The nanobody in this study covers a patch of a Shewanella phage integrase formed by helices, neighbouring loops and a little of one strand, where hydrophobic side chains lie among polar and charged ones. Every structure here is modelled, and every effect on binding comes from a computed assessment of the interface rather than from an experiment.

Target sequence: MFYVYGVSMTLARKVAKKKCSTHDGVHPNRRLLTPEEYQAKLDEMTAERYKKMKPQRLSHSLSTPSLCSQYIALANTQEAHRDLHVRYRKSTGKTNPKTRKEIFSWVVYTGGLAA

Starting nanobody: QVQLVESGGGLVQAGGSLRLSCAASGYTSSIKAMGWFRQAPGKEREGVAAMNIRNGPTLYADSVKGRFTISRDKGKNTVYLQMDSLKPEDTATYYCAASSDAFFMAGDAQWGQGTQVTVSS

A model of the two together, with the target as the first chain:
């Protein structure tokens, strides 16, 4: 199974929104931002997050690298992305002694993608 | 928030056809992509088909290319999955998803409750 990783503007906005205060100032002299002020603040924080965030998993499991390439092409018709790449889980050949389950590691897929 | 309602699942013989529907309602102005995913018991959820509902590009998993067709109703936030030449391997719960991005990332995507498709041999 394969997974698309990277940073999207949608993801950056989601992260920024969790941290974006609806107020200006510090307690006890806070005031509520106008919708315009809040949106401007959110846009700035989003741009900063987009530049600085480490790649995150962007997709559900996908059966092939070709399907990953198709999702990347579709995504690029909609918004900017950064550091898009594909990862998969590869068996290490080892077993976790506590759970008795096979140990996997994440590997970057390097087999070529149509971008 | 967006609400998604799937319909059209059921039991069908191998080689048969089904058409799934997914209607989106609520705050739909942010939706840019809709798609279909499926999950069989004990397996991971996998992408089946998706499209950009704004400008129309589509994609398909290799296992369904040439058999399944995703489409949309122009002027509505409704997508369809026409499933032809069905195989027992297509047996799964099928989920509709809608997202503001094309990847349908968990936490950013809205999902329907799923509709069961069972293909008997």
């Amino acid at each position: 199974m394969f997974y698309v990783y990277g940073v999207s503007m949608t993801l950056a906005r989601k992260v920024a929104k969790k941290k974006c205060s609806t107020h200006d100032g510090v307690h006890p002299n806070r005031r509520l931002l106008t919708p315009e002020e809040y949106q401007a603040k959110l846009d700035e924080m989003t741009a900063e997050r987009y530049k600085k965030m480490k790649p995150q998993r962007l997709s559900h499991s996908l059966s092939t690298p070709s399907l990953c390439s198709q999702y990347i092409a579709l995504a690029n018709t909609q918004e900017a992305h950064r550091d898009l790449h594909v990862r998969y889980r590869k068996s290490t050949g080892k077993t976790n002694p506590k759970t008795r389950k096979e140990i996997f590691s994440w590997v970057v897929y390097t087999g070529g993608l149509a971008a | 928030q967006v609400q998604l309602v799937e319909s059209g699942g059921g039991l069908v013989q191998a080689g048969g056809s089904l058409r799934l529907s997914c209607a989106a309602s609520g705050y739909t102005s942010s939706i840019k992509a809709m798609g279909w995913f499926r999950q069989a018991p004990g397996k991971e959820r996998e992408g089946v088909a998706a499209m950009n509902i704004r400008n129309g590009p589509t994609l398909y998993a290799d296992s369904v290319k040439g058999r399944f067709t995703i489409s949309r109703d122009k002027g509505k936030n409704t997508v369809y999955l026409q499933m032809d030449s069905l195989k027992p391997e297509d047996t799964a719960t099928y989920y509709c998803a809608a997202s503001s991005d094309a990847f349908f990332m968990a936490g950013d995507a809205q999902w329907g409750q799923g509709t069961q498709v069972t293909v008997s041999s």

Residues are numbered sequentially along each chain, not by an antibody scheme. At the start, the binder's CDR2 lies along the target helix bearing Q70, Y71, L74 and Q78. In CDR3, F103 sits among target V4, L58, S59, Y71 and A75, while D108 forms a salt bridge with target K14. Each trial mutates the incumbent, the leading design at that point, and is judged against it.

What happens when S100G and F104Y are made together in CDR3? S100 grazes target T10 and Q78, while F104 rests against target Y71 and hydrogen-bonds to H60 through its backbone. The pair is predicted to impair binding severely. No reliable binding arrangement emerges, so neither mutation can be singled out, and both are dropped.

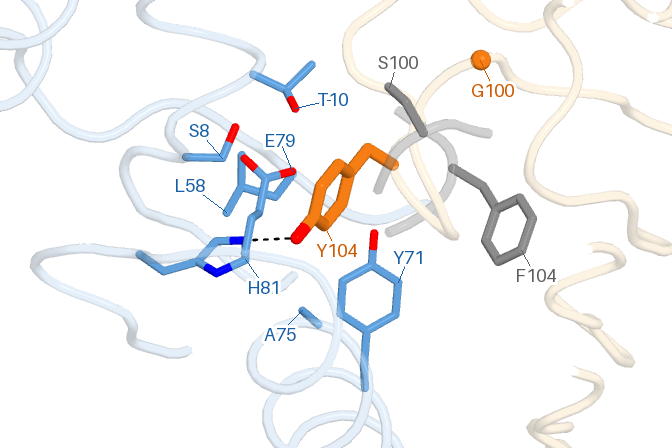
F104Y and S100G near target T10, L58 and Y71, with old side chains in gray, new ones in orange and target residues in blue. In every panel, a dashed line is a polar contact in that particular model; only those that persist from model to model count as bonds in the text.

How does S100D fare alone, putting a negative charge where serine lightly meets target T10 and Q78? It is expected to hurt, and serine stays. The model cannot place this variant with confidence, leaving no contacts to explain why.

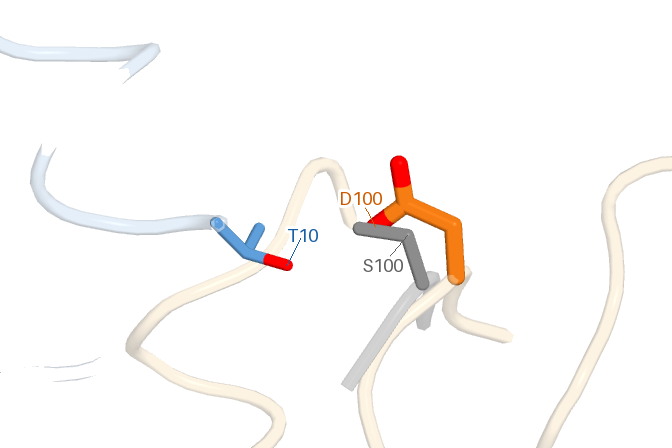
S100D beside target T10.

What does D101N do to the next CDR3 residue, an aspartate that skims target T10, Q78 and E79? Binding is predicted to suffer badly, and the starting design remains the incumbent. Removing a negative charge near a glutamate might seem harmless, but the complex becomes too uncertain to interpret.

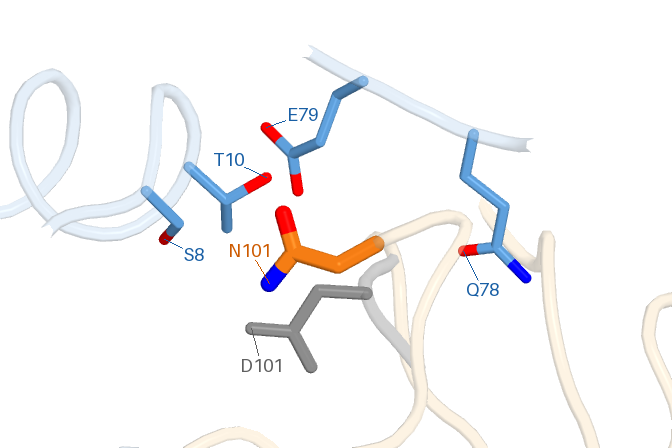
D101N laid onto the earlier design's pose, near target S8, T10, Q78 and E79.

What comes of combining N52F in CDR2 with S100D, M105R and A106P in CDR3? N52 hydrogen-bonds to target T77 and lies against Q78, and M105 leans on target R57 and L58. S100 only brushes target T10 and Q78, as A106 does K14 and H60. The set is predicted to improve binding and becomes the incumbent.

F52 now covers target L74 and Q78, and D100 forms a salt bridge with target K14. R105 lies along target L11 and L58 and hydrogen-bonds to the R57 backbone, while P106 meets target S59 and H60. Binder P57 gains contact with target L74, though A102 and F104 lose backbone hydrogen bonds. No single mutation can take the credit, but S100D hurt alone, so its effect appears to depend on its neighbours.

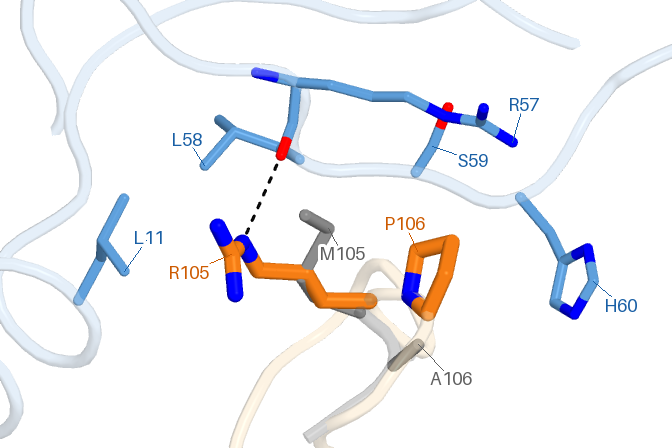
M105R and A106P with target L11, R57, L58, S59 and H60.

What is the effect of F104G, which removes the ring resting on target Y71? It is expected to hurt greatly and is discarded. The modelled complex loses definition, perhaps because glycine both gives up a hydrophobic surface and loosens CDR3.

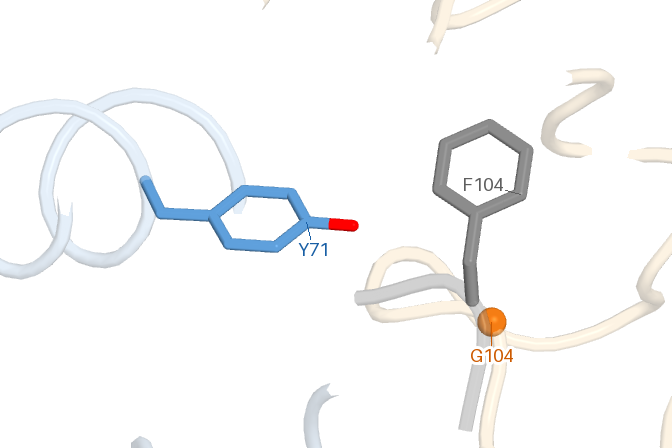
F104G beside target Y71.

How do P57F, D100E, D101K and F103H act as a group? Binder P57 touches target L74, D100 pairs with target K14, and D101 lies against target T10. F103 fills a pocket lined by target V4, L58, S59, Y71, I72, A75 and H81. The group is predicted to impair binding sharply and is set aside. No dependable structure results. A polar histidine may suit that largely hydrophobic pocket poorly, but the other mutations could be responsible.

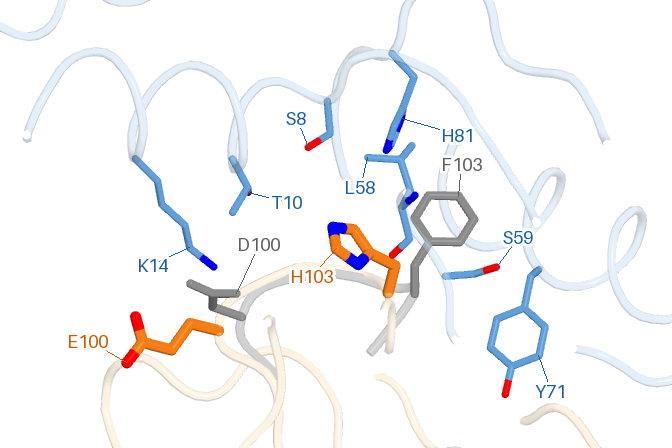
F103H and D100E laid onto the earlier design's pose, near target K14, L58, Y71 and H81.

What follows from R105Y, at an arginine that contacts target L11 and L58 and hydrogen-bonds to the R57 backbone? The swap is expected to hurt, so arginine is kept. Tyrosine still reaches both leucines but loses the hydrogen bond, and binder D101 ends up near the like-charged target E79. Arginine probably fits because it offers both a greasy stem and a hydrogen-bonding tip.

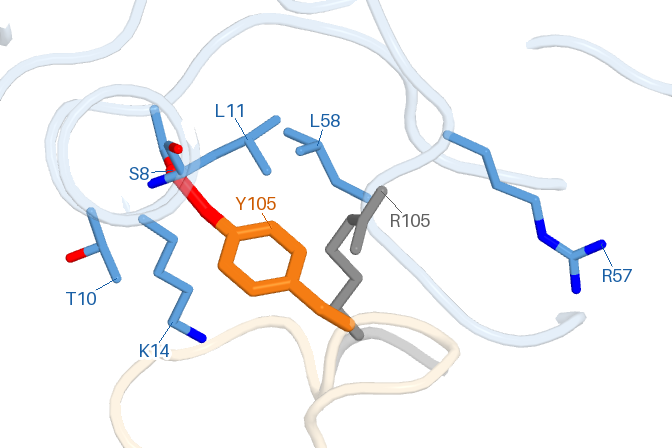
R105Y among target L11, K14, R57 and L58.

Where does pairing I53S with D101N lead? I53, in CDR2, has no lasting contact with the target, and D101 lies against target T10. Together they are predicted to improve binding, and both are carried forward. S53 makes no steady contact either, N101 just grazes target E79, and binder D62 gains a hydrogen bond to target T64. Losing a charge near E79 may ease repulsion, yet D101N alone hurt badly in the starting design, so any benefit would depend on I53S or the earlier mutations.

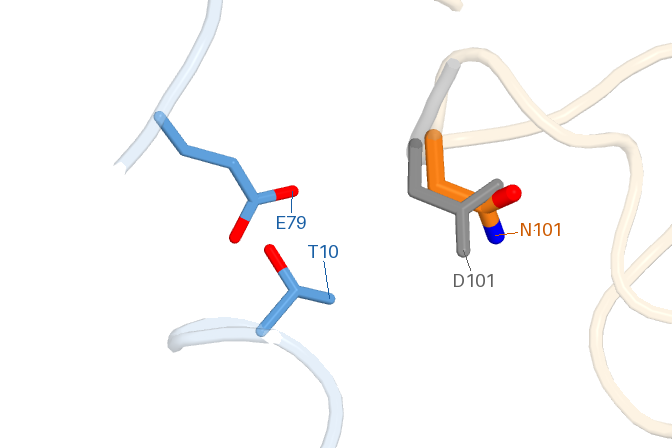
D101N with target T10 and E79.

What about A109V, at a CDR3 position with no persistent target contact? It is expected to help and joins the incumbent. Valine also stays clear of the target, but binder R54 now lies against target Q78 and hydrogen-bonds to it through its backbone, and F103 reaches target L84. Framework residues E44, R45 and D62 lose hydrogen bonds to target Y3, S61 and T64, respectively. The effect seems indirect, possibly a change in how the loops are seated.

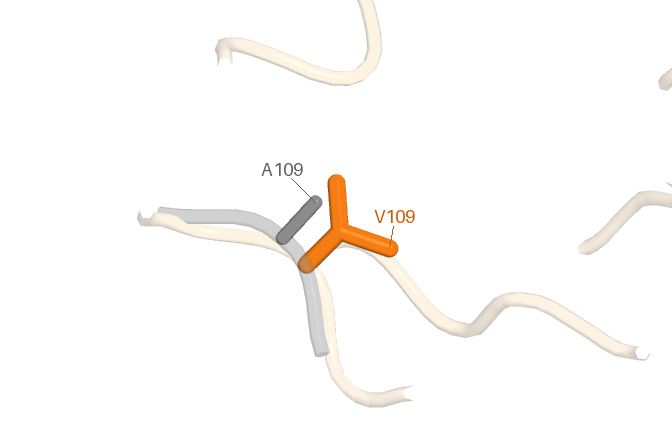
A109V, with no target residue close enough to be drawn.

How does the interface respond to P106Y, where proline sits against target S59 and H60? A large impairment of binding is predicted, and proline stays. Tyrosine contacts target L11, R57 and L58 instead, the residues that binder R105 engages. The bulky ring may intrude there, or the loop may need proline's rigidity.

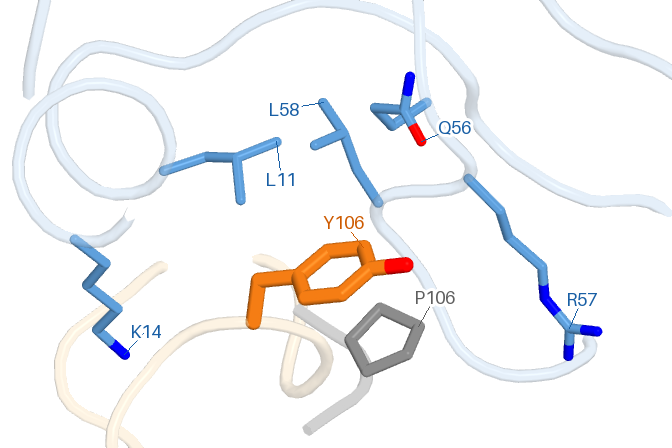
P106Y near target L11, R57 and L58, with the old binder laid onto the new pose.

What does F104Y do by itself, now that F104 only skims target L58, H60 and Y71? The added hydroxyl is expected to hurt a great deal, and the mutation is rejected. No trustworthy placement is found, and such light contacts do not explain the loss. Since glycine also hurt, phenylalanine's particular size and nonpolar character may help shape CDR3.

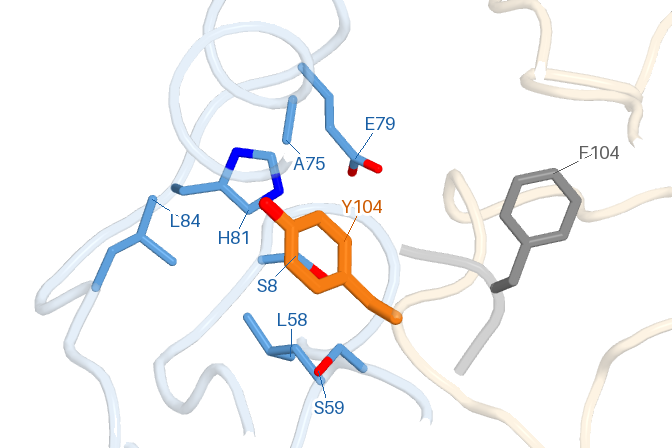
F104Y laid onto the earlier design's pose, near target L58, S59, A75 and H81.

What results from D100Y, at the aspartate paired with target K14? This mutation is predicted to impair binding and is not kept. Tyrosine merely brushes target T10, and the salt bridge is gone. Binder R105 leaves target L11 and sits near the positive K14, while P106 loses target S59. The aspartate probably both holds the lysine and offsets its repulsion of the arginine.

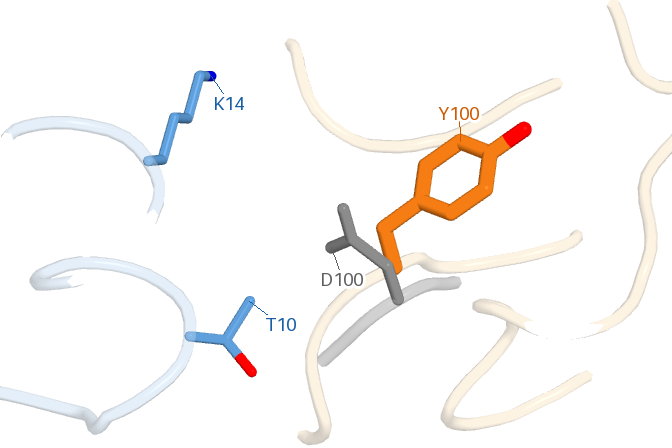
D100Y with target T10 and K14.

How do S53R, N101T, F103I and D108E fare together? S53 now has a backbone hydrogen bond to target Q78, and N101 grazes target T10, L58 and E79. F103 occupies its pocket, and D108 pairs with target K14. They are expected to hurt severely, leaving the incumbent unchanged. The variant has no convincing modelled fit. Isoleucine may fill the pocket less well than a flat ring, though this trial cannot separate the causes.

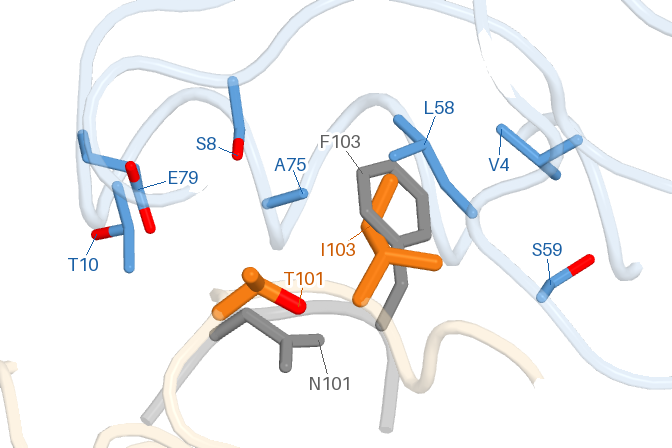
F103I and N101T near target V4, T10, L58, A75 and E79.

What does A33L bring to CDR1, where alanine has no regular contact with the target? Binding is predicted to improve, and the variant becomes the incumbent. Leucine itself only just reaches target Y71. Around it, binder K32 gains a hydrogen bond to target T10, N101 gains one to target S8, and F52 extends to target A75, although P106 loses target H60. The larger side chain may work by bracing the neighbouring loops.

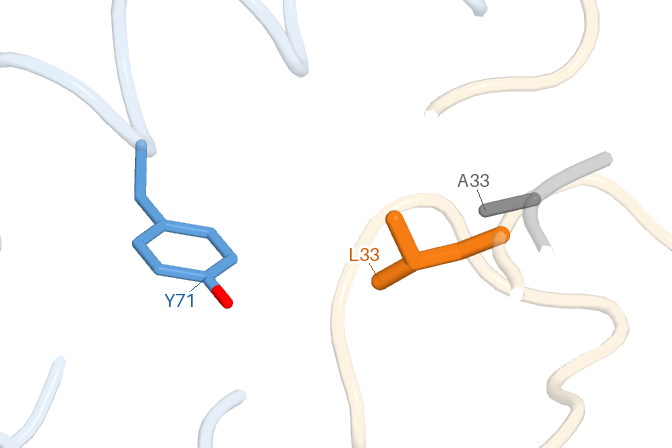
A33L beside target Y71.

What happens with F103W and F104S? F103 is enclosed in its pocket, while F104 lies against target H60 and shares a backbone-to-backbone hydrogen bond with it. The two are predicted to impair binding heavily and are dropped. The model settles on no clear complex. Tryptophan may be too large for the pocket, but the loss of phenylalanine at 104, costly in earlier trials, could be enough.

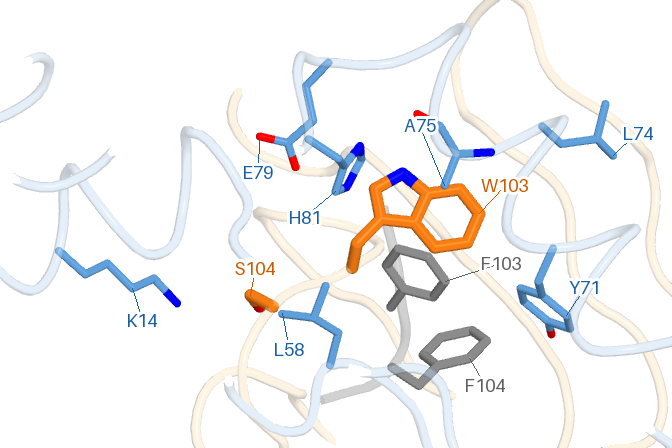
F103W and F104S laid onto the earlier design's pose, near target L58, Y71, A75 and H81.

How does R105W compare with an arginine that lies along target L11 and L58 and hydrogen-bonds to the backbones of R57 and L58? It is expected to hurt, and arginine is retained. Of those contacts, tryptophan keeps only its packing against L58. Binder K32 gains a salt bridge with target E79, and L33 and L59 add packing, but N101 loses its bond to target S8 and F103 loses target I72. As with tyrosine, a ring seems unable to replace arginine's hydrogen bonding.

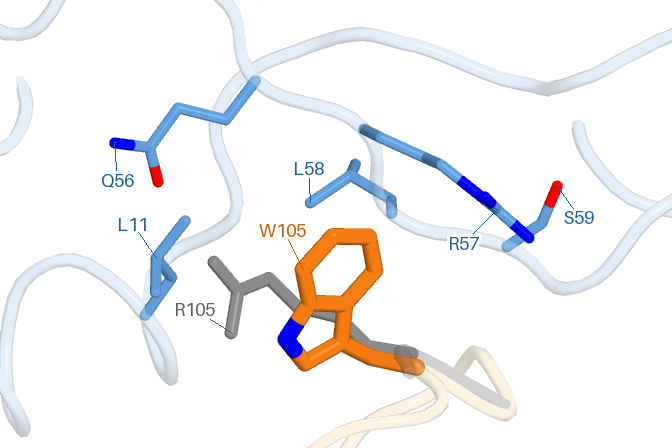
R105W among target L11, Q56, R57, L58 and S59.

What is the outcome of N101H with F103S? N101 hydrogen-bonds to target S8 and rests on T10, and F103 remains the pocket's occupant. A steep loss of binding is predicted, so neither is adopted. The variant's position is uncertain. Serine would presumably leave the pocket mostly empty, though histidine may contribute to the loss.

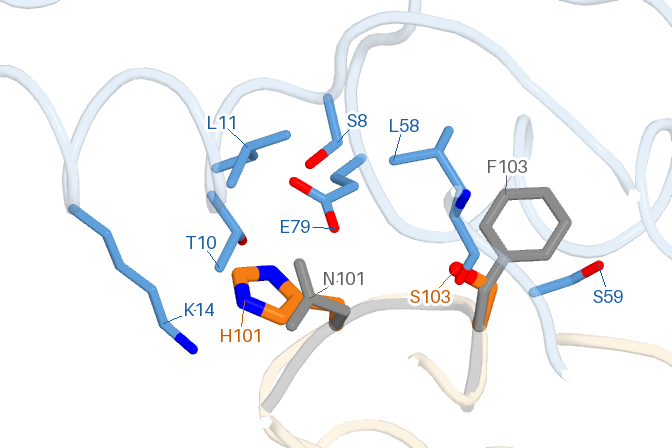
F103S and N101H laid onto the earlier design's pose, near target S8, T10, L58 and S59.

What do L33W, L59Q, P106W and D108T do in combination? L33 grazes target Y71, and binder L59 lies across target Q70, Y71 and L74. P106 touches target R57, and D108 pairs with target K14. The combination is expected to hurt badly and is discarded. With no credible structure to inspect, added bulk, a polar group on the hydrophobic helix face and a lost charge are all possible causes.

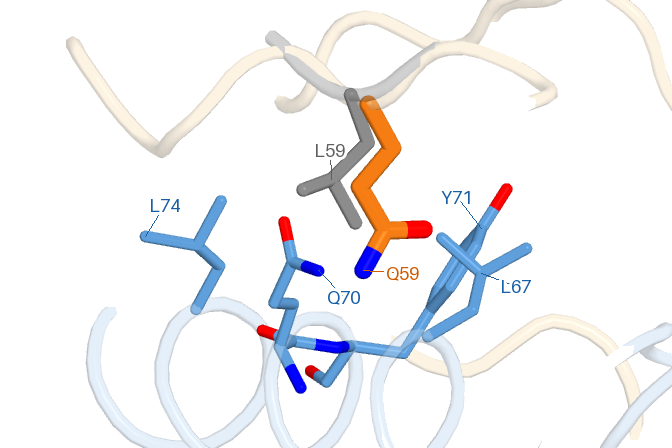
L59Q laid onto the earlier design's pose, with target L67, Q70, Y71 and L74.

What comes of P57T, D100E, A102I and D108N? Binder P57 rests on target L74, and D100 and D108 both form salt bridges with target K14. A102 meets target A75 and Q78 and has a backbone hydrogen bond to E79. These mutations are predicted to impair binding greatly, and the incumbent stands.

T57 keeps target L74, I102 spreads over target A75, Q78, E79 and H81, and binder K32, R54 and N55 gain polar contacts. However, E100 only brushes target T10, and N108 scarcely reaches K14. Losing both salt bridges is a plausible cause, although no mutation is isolated.

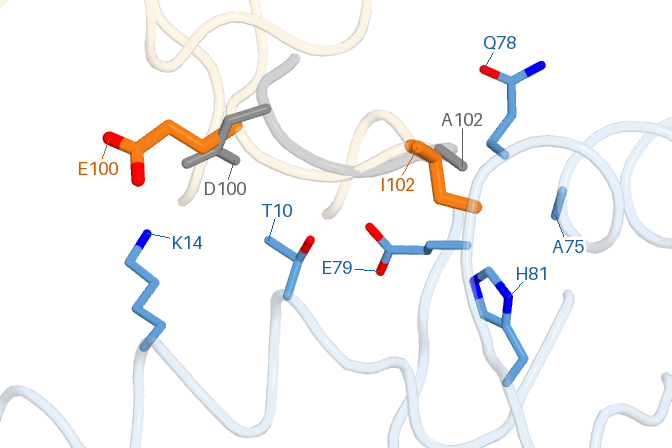
A102I and D100E near target T10, K14, A75, Q78, E79 and H81.

The best design overall carries A33L, N52F, I53S, S100D, D101N, M105R, A106P and A109V. It is predicted to bind far better than the start, and its interface is modelled with confidence.

Final nanobody: QVQLVESGGGLVQAGGSLRLSCAASGYTSSIKLMGWFRQAPGKEREGVAAMFSRNGPTLYADSVKGRFTISRDKGKNTVYLQMDSLKPEDTATYYCAASDNAFFRPGDVQWGQGTQVTVSS

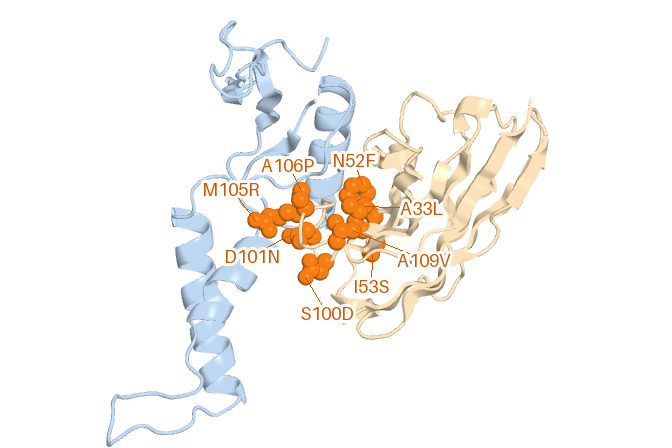
The whole final complex, with the target in pale blue, the binder in pale orange and side chains that differ from the start as orange spheres.

The predictions favor a binder built around F103, in the pocket formed by target V4, L58, S59, Y71, I72, A75, H81 and L84. Every variant replacing it fared much worse, though always alongside other mutations. Beside it, they favor phenylalanine at 104, arginine at 105 to span target L11 and L58 and bond to the target backbone, and a compact proline at 106. Aspartates at 100 and 108 pair with target K14, and asparagine at 101 reaches target S8.

Along the target helix from Q70 to Q78, the favored design presents the nonpolar F52, P57 and L59, with a small A102 nearby. Leucine at 33 and valine at 109 are expected to help indirectly. The predictions argue against glycine or tyrosine at 104, aromatic replacements at 105 and 106, and giving up the negative charges that face target K14.